# Fitting a minibinder to a gamma-butyrobetaine hydroxylase-like domain

How does a helix get a grip on a surface made largely of loops? This site mixes tyrosine rings and small nonpolar groups with charged arginines and exposed backbone, so a binder has to cover the greasy parts while leaving the polar ones suitable partners. The target is a bacterial gamma-butyrobetaine hydroxylase-like N-terminal domain-containing protein, and the binder is a helical miniprotein of 86 residues.

Target sequence: MRLEPTNIQQIGDELAIAWNDGTESFFKLEMLRRTCPCAACGGEPDVLGNVSSRQRGITYTDKSFQLVGFDLVGGYALQPRWEDGHSSGIYSFTYLRRLAQAAD

Starting binder: DNQNLVLSEEDIRYLEDIIRQIRRQVKEGDFGTVIYLFEAAAEVLSEDYARILQSFIDRIANEPSRDEKARIVQEAIDFLRRIIRQ

Structure prediction before any mutation:
Amino acid sequence: MRLEPTNIQQIGDELAIAWNDGTESFFKLEMLRRTCPCAACGGEPDVLGNVSSRQRGITYTDKSFQLVGFDLVGGYALQPRWEDGHSSGIYSFTYLRRLAQAAD
Amino acid sequence: DNQNLVLSEEDIRYLEDIIRQIRRQVKEGDFGTVIYLFEAAAEVLSEDYARILQSFIDRIANEPSRDEKARIVQEAIDFLRRIIRQ
Repeated sequence: MRLEPTNIQQIGDELAIAWNDGTESFFKLEMLRRTCPCAACGGEPDVLGNVSSRQRGITYTDKSFQLVGFDLVGGYALQPRWEDGHSSGIYSFTYLRRLAQAAD
Repeated sequence: DNQNLVLSEEDIRYLEDIIRQIRRQVKEGDFGTVIYLFEAAAEVLSEDYARILQSFIDRIANEPSRDEKARIVQEAIDFLRRIIRQ
């Protein structure tokens, strides 16, 4: 069975995702933004697949950590739309699961 | 399903959608996202095929050259397309 969300909610400053395996993940919006995998944000994973976000040269405002919304992409990814206009991050569900596990 | 022979029509569409997104992300130079998209693709593959795809993922992650990363990505895409056509 492919990993897929059954529910996605923003609760305050967190995004809550319920997964189809019965587990849940919670993502602080600031952490989610700072781990954006897009090339502009420099978020290439290391050899262990852990996120190593490079934030050099990026100027964040309060709007950088607030969502306008998010879109589901093809059944495999989430694409957040941030209030600062950033929307180029494609967060695969496997990436989100890895991100949630690495935050422990 | 761990069988190496037949993907469902749903799995084929899932893989084709992922391949299209991978091509977009290569064009944007976003190889971090590409790696995670290949990991999503592996979820519908047999254990043997997922292991081969993981080998491509590891090569992409460890390759310092952007041009060479793109070449490895194309090899991985070709591998997935051969699976789809089986």

At the start, the binder's first helix lies against target R2, Y76 and I90. The loop after it meets target C38 and A39, and the second helix runs from target P37 past Y95, R98 and T94 to L3. Every structure and outcome here is a model's prediction, with nothing measured in a lab. Each trial makes one mutation in the best design so far.

## Y36L

Q: True or false: with Y36L, the binder is predicted to bind less well than the starting design.

A: False; predicted binding is far better. In the second helix, the binder's tyrosine rests against target Y95 and R98 and makes hydrogen bonds involving target G49 and T94. Leucine gives those up and sits between target P37 and Y95. A few contacts elsewhere also go, so the gain probably reflects a better fit of a compact, nonpolar side chain between two rings. Y36L is carried forward.

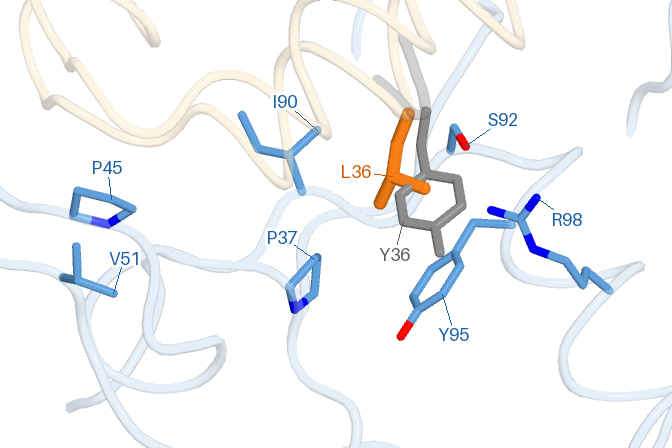
Y36L near target P37, Y95 and R98, with the old side chain in gray, the new one in orange and target residues in blue. In every panel, a dashed line is a polar contact in that particular model; only those that persist from model to model count as bonds in the text.

## Q21D

Q: True or false: the Q21D variant would outperform the best design so far in predicted binding.

A: False, it would underperform by a wide margin. Binder Q21, in the first helix, lies across target Y76 and I90. Aspartate adds a hydrogen bond to Y76 but no longer reaches I90, while binder T33 trades its bond to the target P37 backbone for contact with I90. A short, negative side chain may be costly to hold against this largely nonpolar patch.

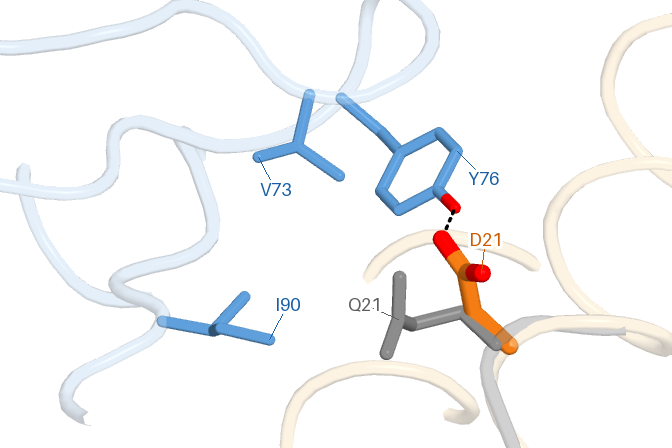
Q21D beside target V73, Y76 and I90.

## L36I

Q: Where does the prediction put L36I: stronger binder, weaker binder, or no change?

A: Weaker binder. Isoleucine keeps leucine's contacts with target P37 and Y95 and adds S92, so lost contacts cannot explain the drop. It does branch closer to the backbone, which may suit both the helix and this niche less well.

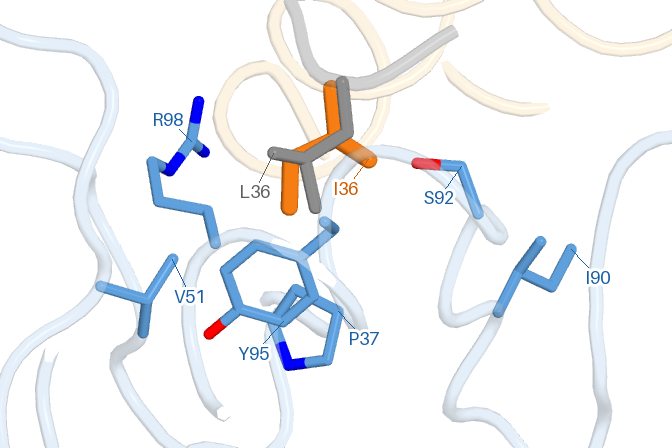
L36I among target P37, S92 and Y95.

## E43R

Q: Would E43R strengthen the binder's modelled grip on the target?

A: No, the modelled grip weakens sharply. Binder E43, in the second helix, hydrogen-bonds to the backbone of target L3 and touches T94. With arginine, the model finds no convincing placement for the binder. A long, positive side chain is plausibly unwelcome so near target R2.

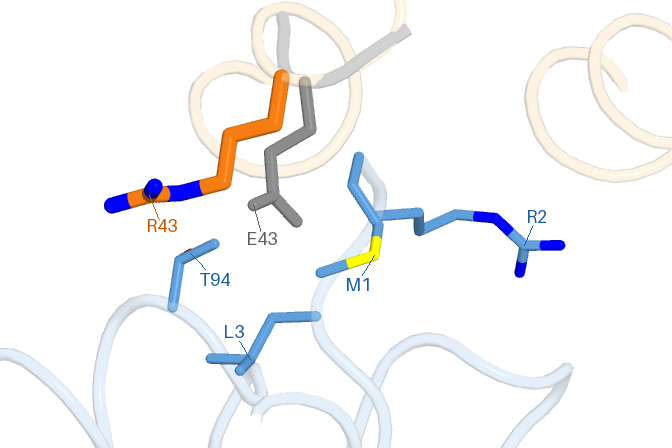
E43R laid onto the earlier design's pose, near target R2, L3 and T94.

## I18F

Q: Does predicted binding survive I18F intact?

A: No, it falls a long way. Binder I18, in the first helix, leans on target Y76. Pairing one aromatic ring with another can work well, but this variant has no dependable pose. The space may be too tight for phenylalanine.

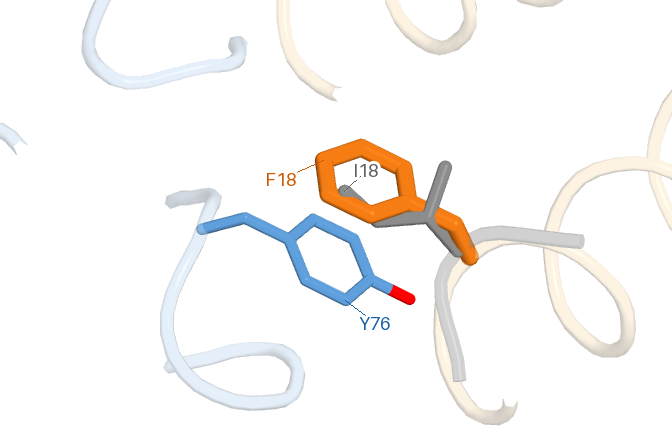
I18F next to target Y76.

## K27M

Q: Would the binder be expected to bind better or worse after K27M?

A: Much worse, apparently. Neither lysine nor methionine at this first-helix position makes lasting contact with the target, so the contacts do not explain the result.

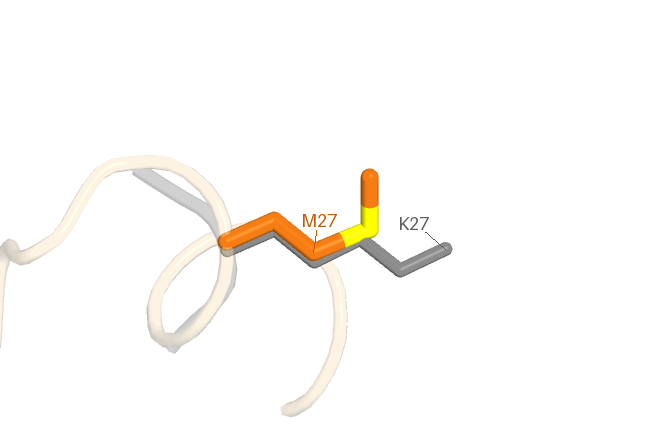
K27M, with no target residue close enough to be drawn.

## E43K

Q: True or false: with E43K, the binder is no longer predicted to bind as well as the best design so far.

A: True, and the predicted loss is large. As with arginine, no reliable pose replaces the one in which binder E43 holds the target L3 backbone. Lysine cannot accept a hydrogen bond with its side chain, and it brings positive charge toward target R2. Either could matter.

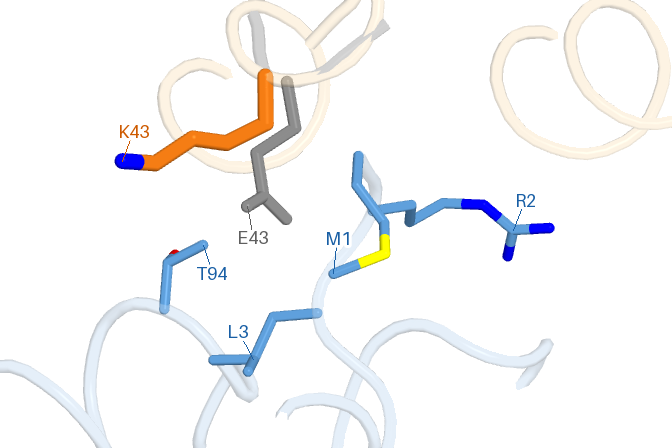
E43K superimposed on the earlier design's pose, with target R2, L3 and T94.

## A40Q

Q: True or false: the A40Q variant would beat the best design so far in computed binding.

A: False, it would trail far behind. Binder A40, in the second helix, only grazes target S92 and T94, and with glutamine the model cannot settle on a complex. Alanine's small size probably lets the helix lie close to the target.

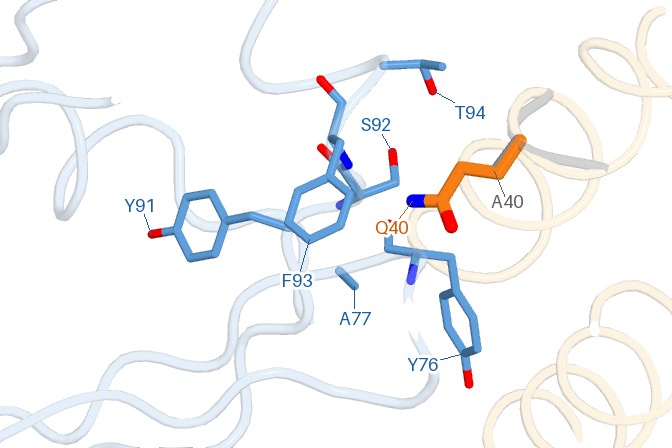
A40Q placed on the earlier design's pose, facing target Y76, S92 and T94.

## L36E

Q: Is L36E predicted to give a stronger binder, a weaker binder, or no change?

A: A much weaker binder, with no trustworthy pose. Binder L36 offers a hydrocarbon surface to target P37 and Y95. Glutamate would put a charge there, and nearby target R98 apparently does not compensate.

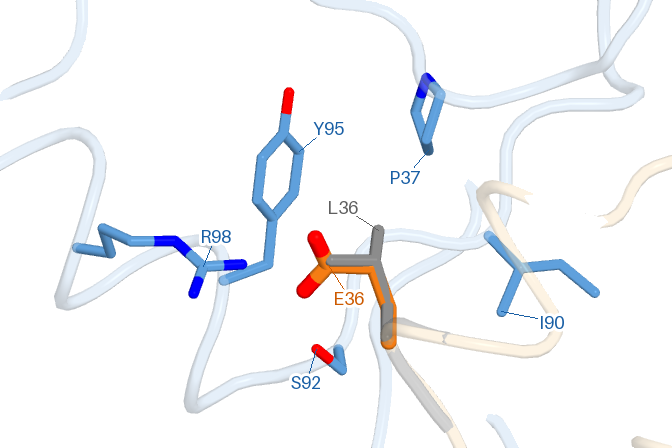
L36E overlaid on the earlier design's pose, near target P37, Y95 and R98.

## I18L

Q: Would I18L tighten the binder's predicted hold?

A: No, predicted binding stays roughly where it was. Leucine meets target Y76 just as isoleucine does. Elsewhere, binder L36 picks up target P45 and binder T33 loses its bond to the P37 backbone. Given the phenylalanine result, size seems to matter more here than branching. I18 stays.

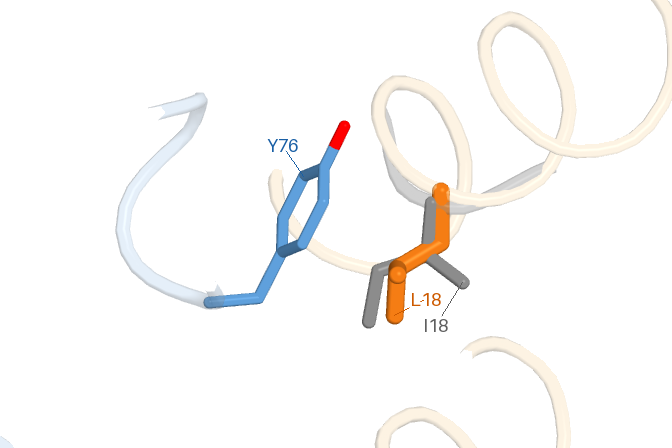
I18L against target Y76.

## L36A

Q: Does modelled binding come through L36A intact?

A: No, it weakens greatly, and the binder's placement becomes uncertain. Alanine is likely too short to span target P37 and Y95. Set beside tyrosine, isoleucine and glutamate, it suggests that this niche selects for size and shape as well as nonpolar character.

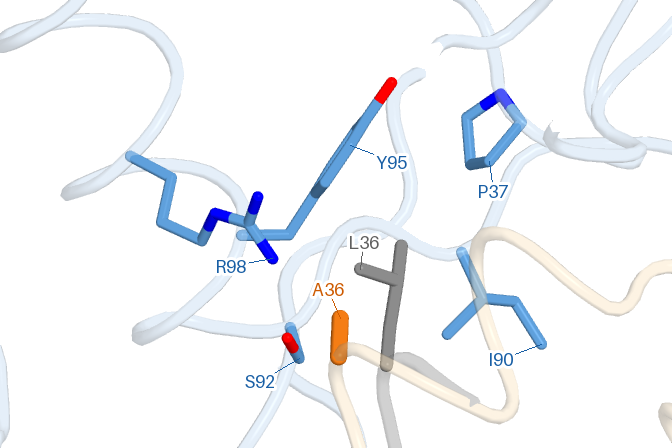
L36A with target P37, S92 and Y95.

## D30E

Q: After D30E, is predicted binding better or worse?

A: Better. In the loop between the binder's first two helices, both acids touch target C38 and A39 and hydrogen-bond to the A39 backbone. Binder T33 shifts from the target P37 backbone to I90, but that also happens with Q21D, so it is no clear explanation. Glutamate's extra carbon may let the loop make its bond with less strain. D30E joins Y36L in the best design so far.

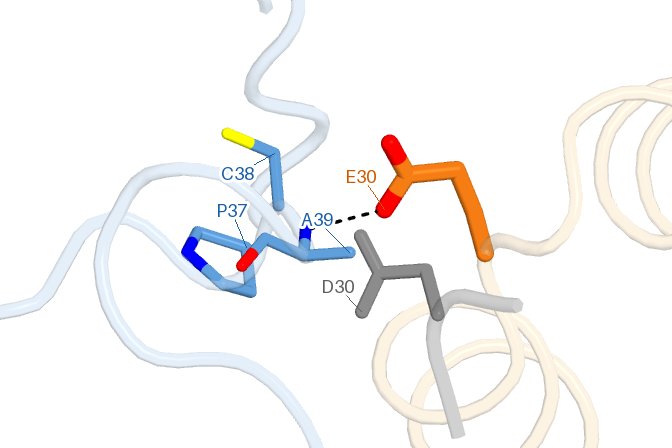
D30E alongside target P37, C38 and A39.

## E43Q

Q: True or false: with E43Q, predicted binding falls below that of the best design so far.

A: False; it is predicted to improve. Glutamine keeps glutamate's contacts with target R2 and T94 and its hydrogen bond to the L3 backbone, so the contacts alone do not show why. A neutral amide may be cheaper to pull out of water than a carboxylate, while preserving a shape that arginine and lysine lack. E43Q is carried forward.

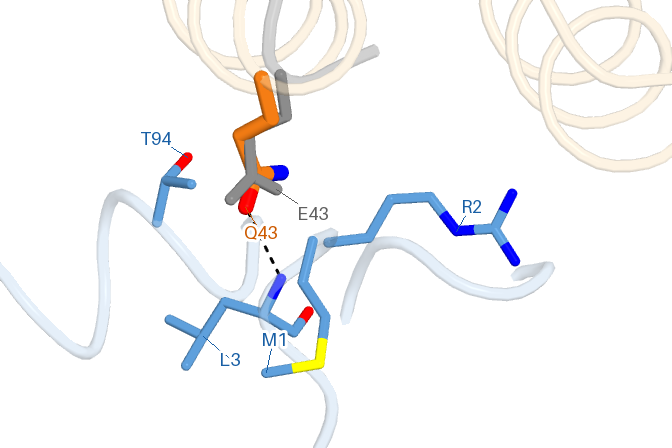
E43Q beside target R2, L3 and T94.

## Q21R

Q: True or false: the Q21R variant would outdo the best design so far in modelled binding.

A: False, the two would roughly tie. Binder Q21 now touches only target Y76, and arginine extends to I90 as well, without a clear benefit. Unlike aspartate, both have enough length to lay some hydrocarbon along the ring, which may be what counts. Q21 stays.

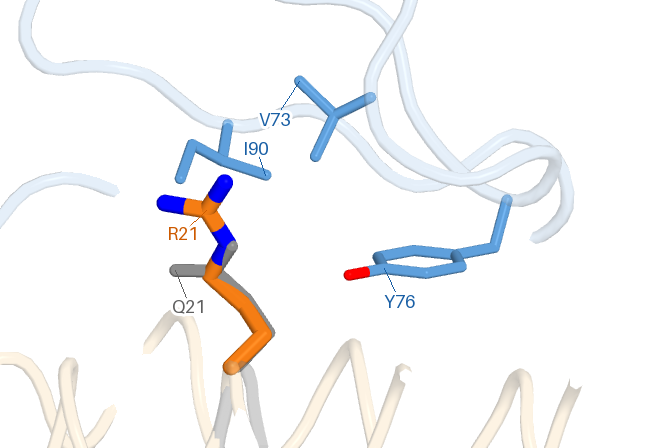
Q21R near target V73, Y76 and I90.

## V44Q

Q: Which predicted bin fits V44Q: stronger binder, weaker binder, or no change?

A: Weaker binder. At this second-helix position, valine and glutamine both touch target R2. However, neighboring binder Q43 loses its bond to the target L3 backbone and its contact with T94. The longer, polar side chain seems to unsettle the residue next door.

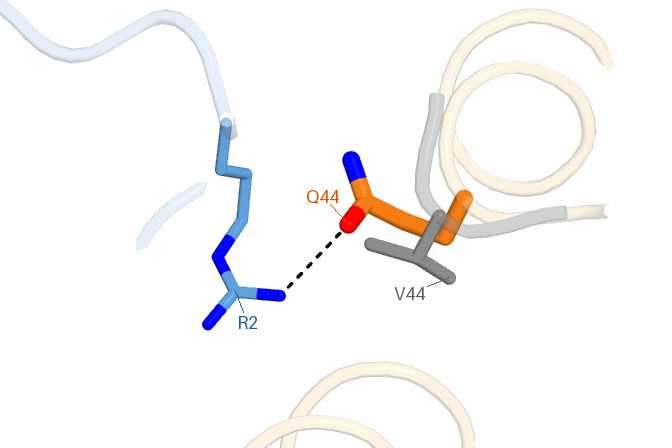
V44Q next to target R2.

## R66P

Q: Would R66P firm up the computed grip?

A: No, computed binding is about the same. Binder R66, in the fourth helix, forms a salt bridge with target E44 in the starting design, but by now it has no consistent partner on the target. Proline has none either, which may explain the tie. Since proline can disrupt helices, this is little assurance about the binder's own stability. R66 stays.

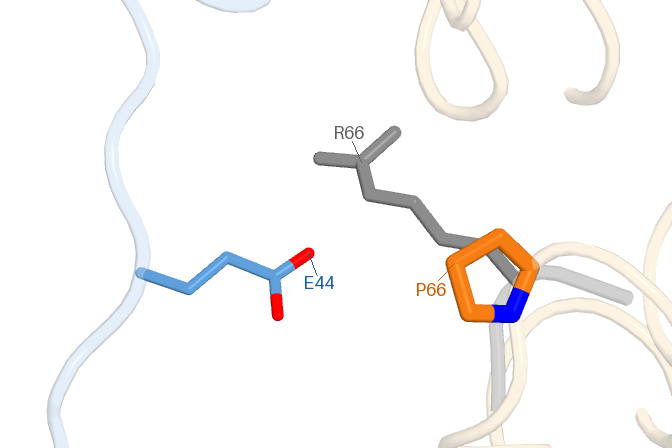
R66P with target E44.

## What this target wants

The best design overall is Y36L + D30E + E43Q. It has a confidently modelled interface and is predicted to bind far better than the start.

Final binder: DNQNLVLSEEDIRYLEDIIRQIRRQVKEGEFGTVILLFEAAAQVLSEDYARILQSFIDRIANEPSRDEKARIVQEAIDFLRRIIRQ

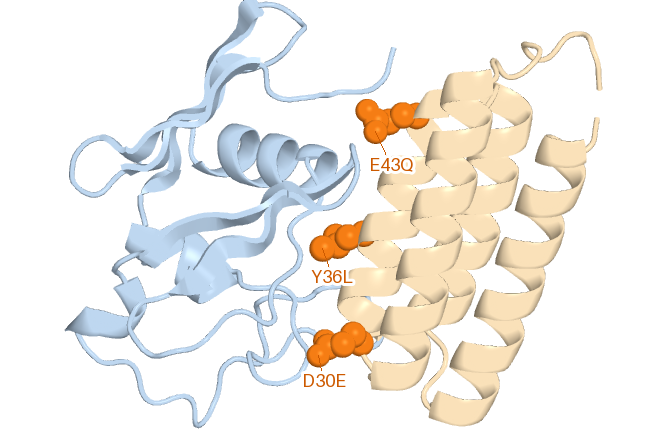
The whole final complex, with the target in pale blue, the binder in pale orange and the side chains that differ from the start as orange spheres.

The predictions favor leucine at binder position 36, between target P37 and Y95, over anything else tried there. They favor glutamate at binder 30 for the backbone of target A39, and glutamine at binder 43 for the backbone of target L3, with compact V44 beside it. Around target Y76, they accept isoleucine or leucine at binder 18 and glutamine or arginine at binder 21.

The final model also sets binder Y14 against target R2 and Y76, L37 against Y76, and T33 against I90. Salt bridges join binder D11 to target R2 and binder E39 to target R98. No trial varies these binder residues.

The predictions argue against an aromatic ring at binder 18 or 36, a negative charge at 21 or 36, a positive charge at 43, and glutamine at 40 or 44. They also favor keeping binder K27, for reasons the contacts do not reveal. Throughout, a well-fitting side chain appears to count for more than an extra contact.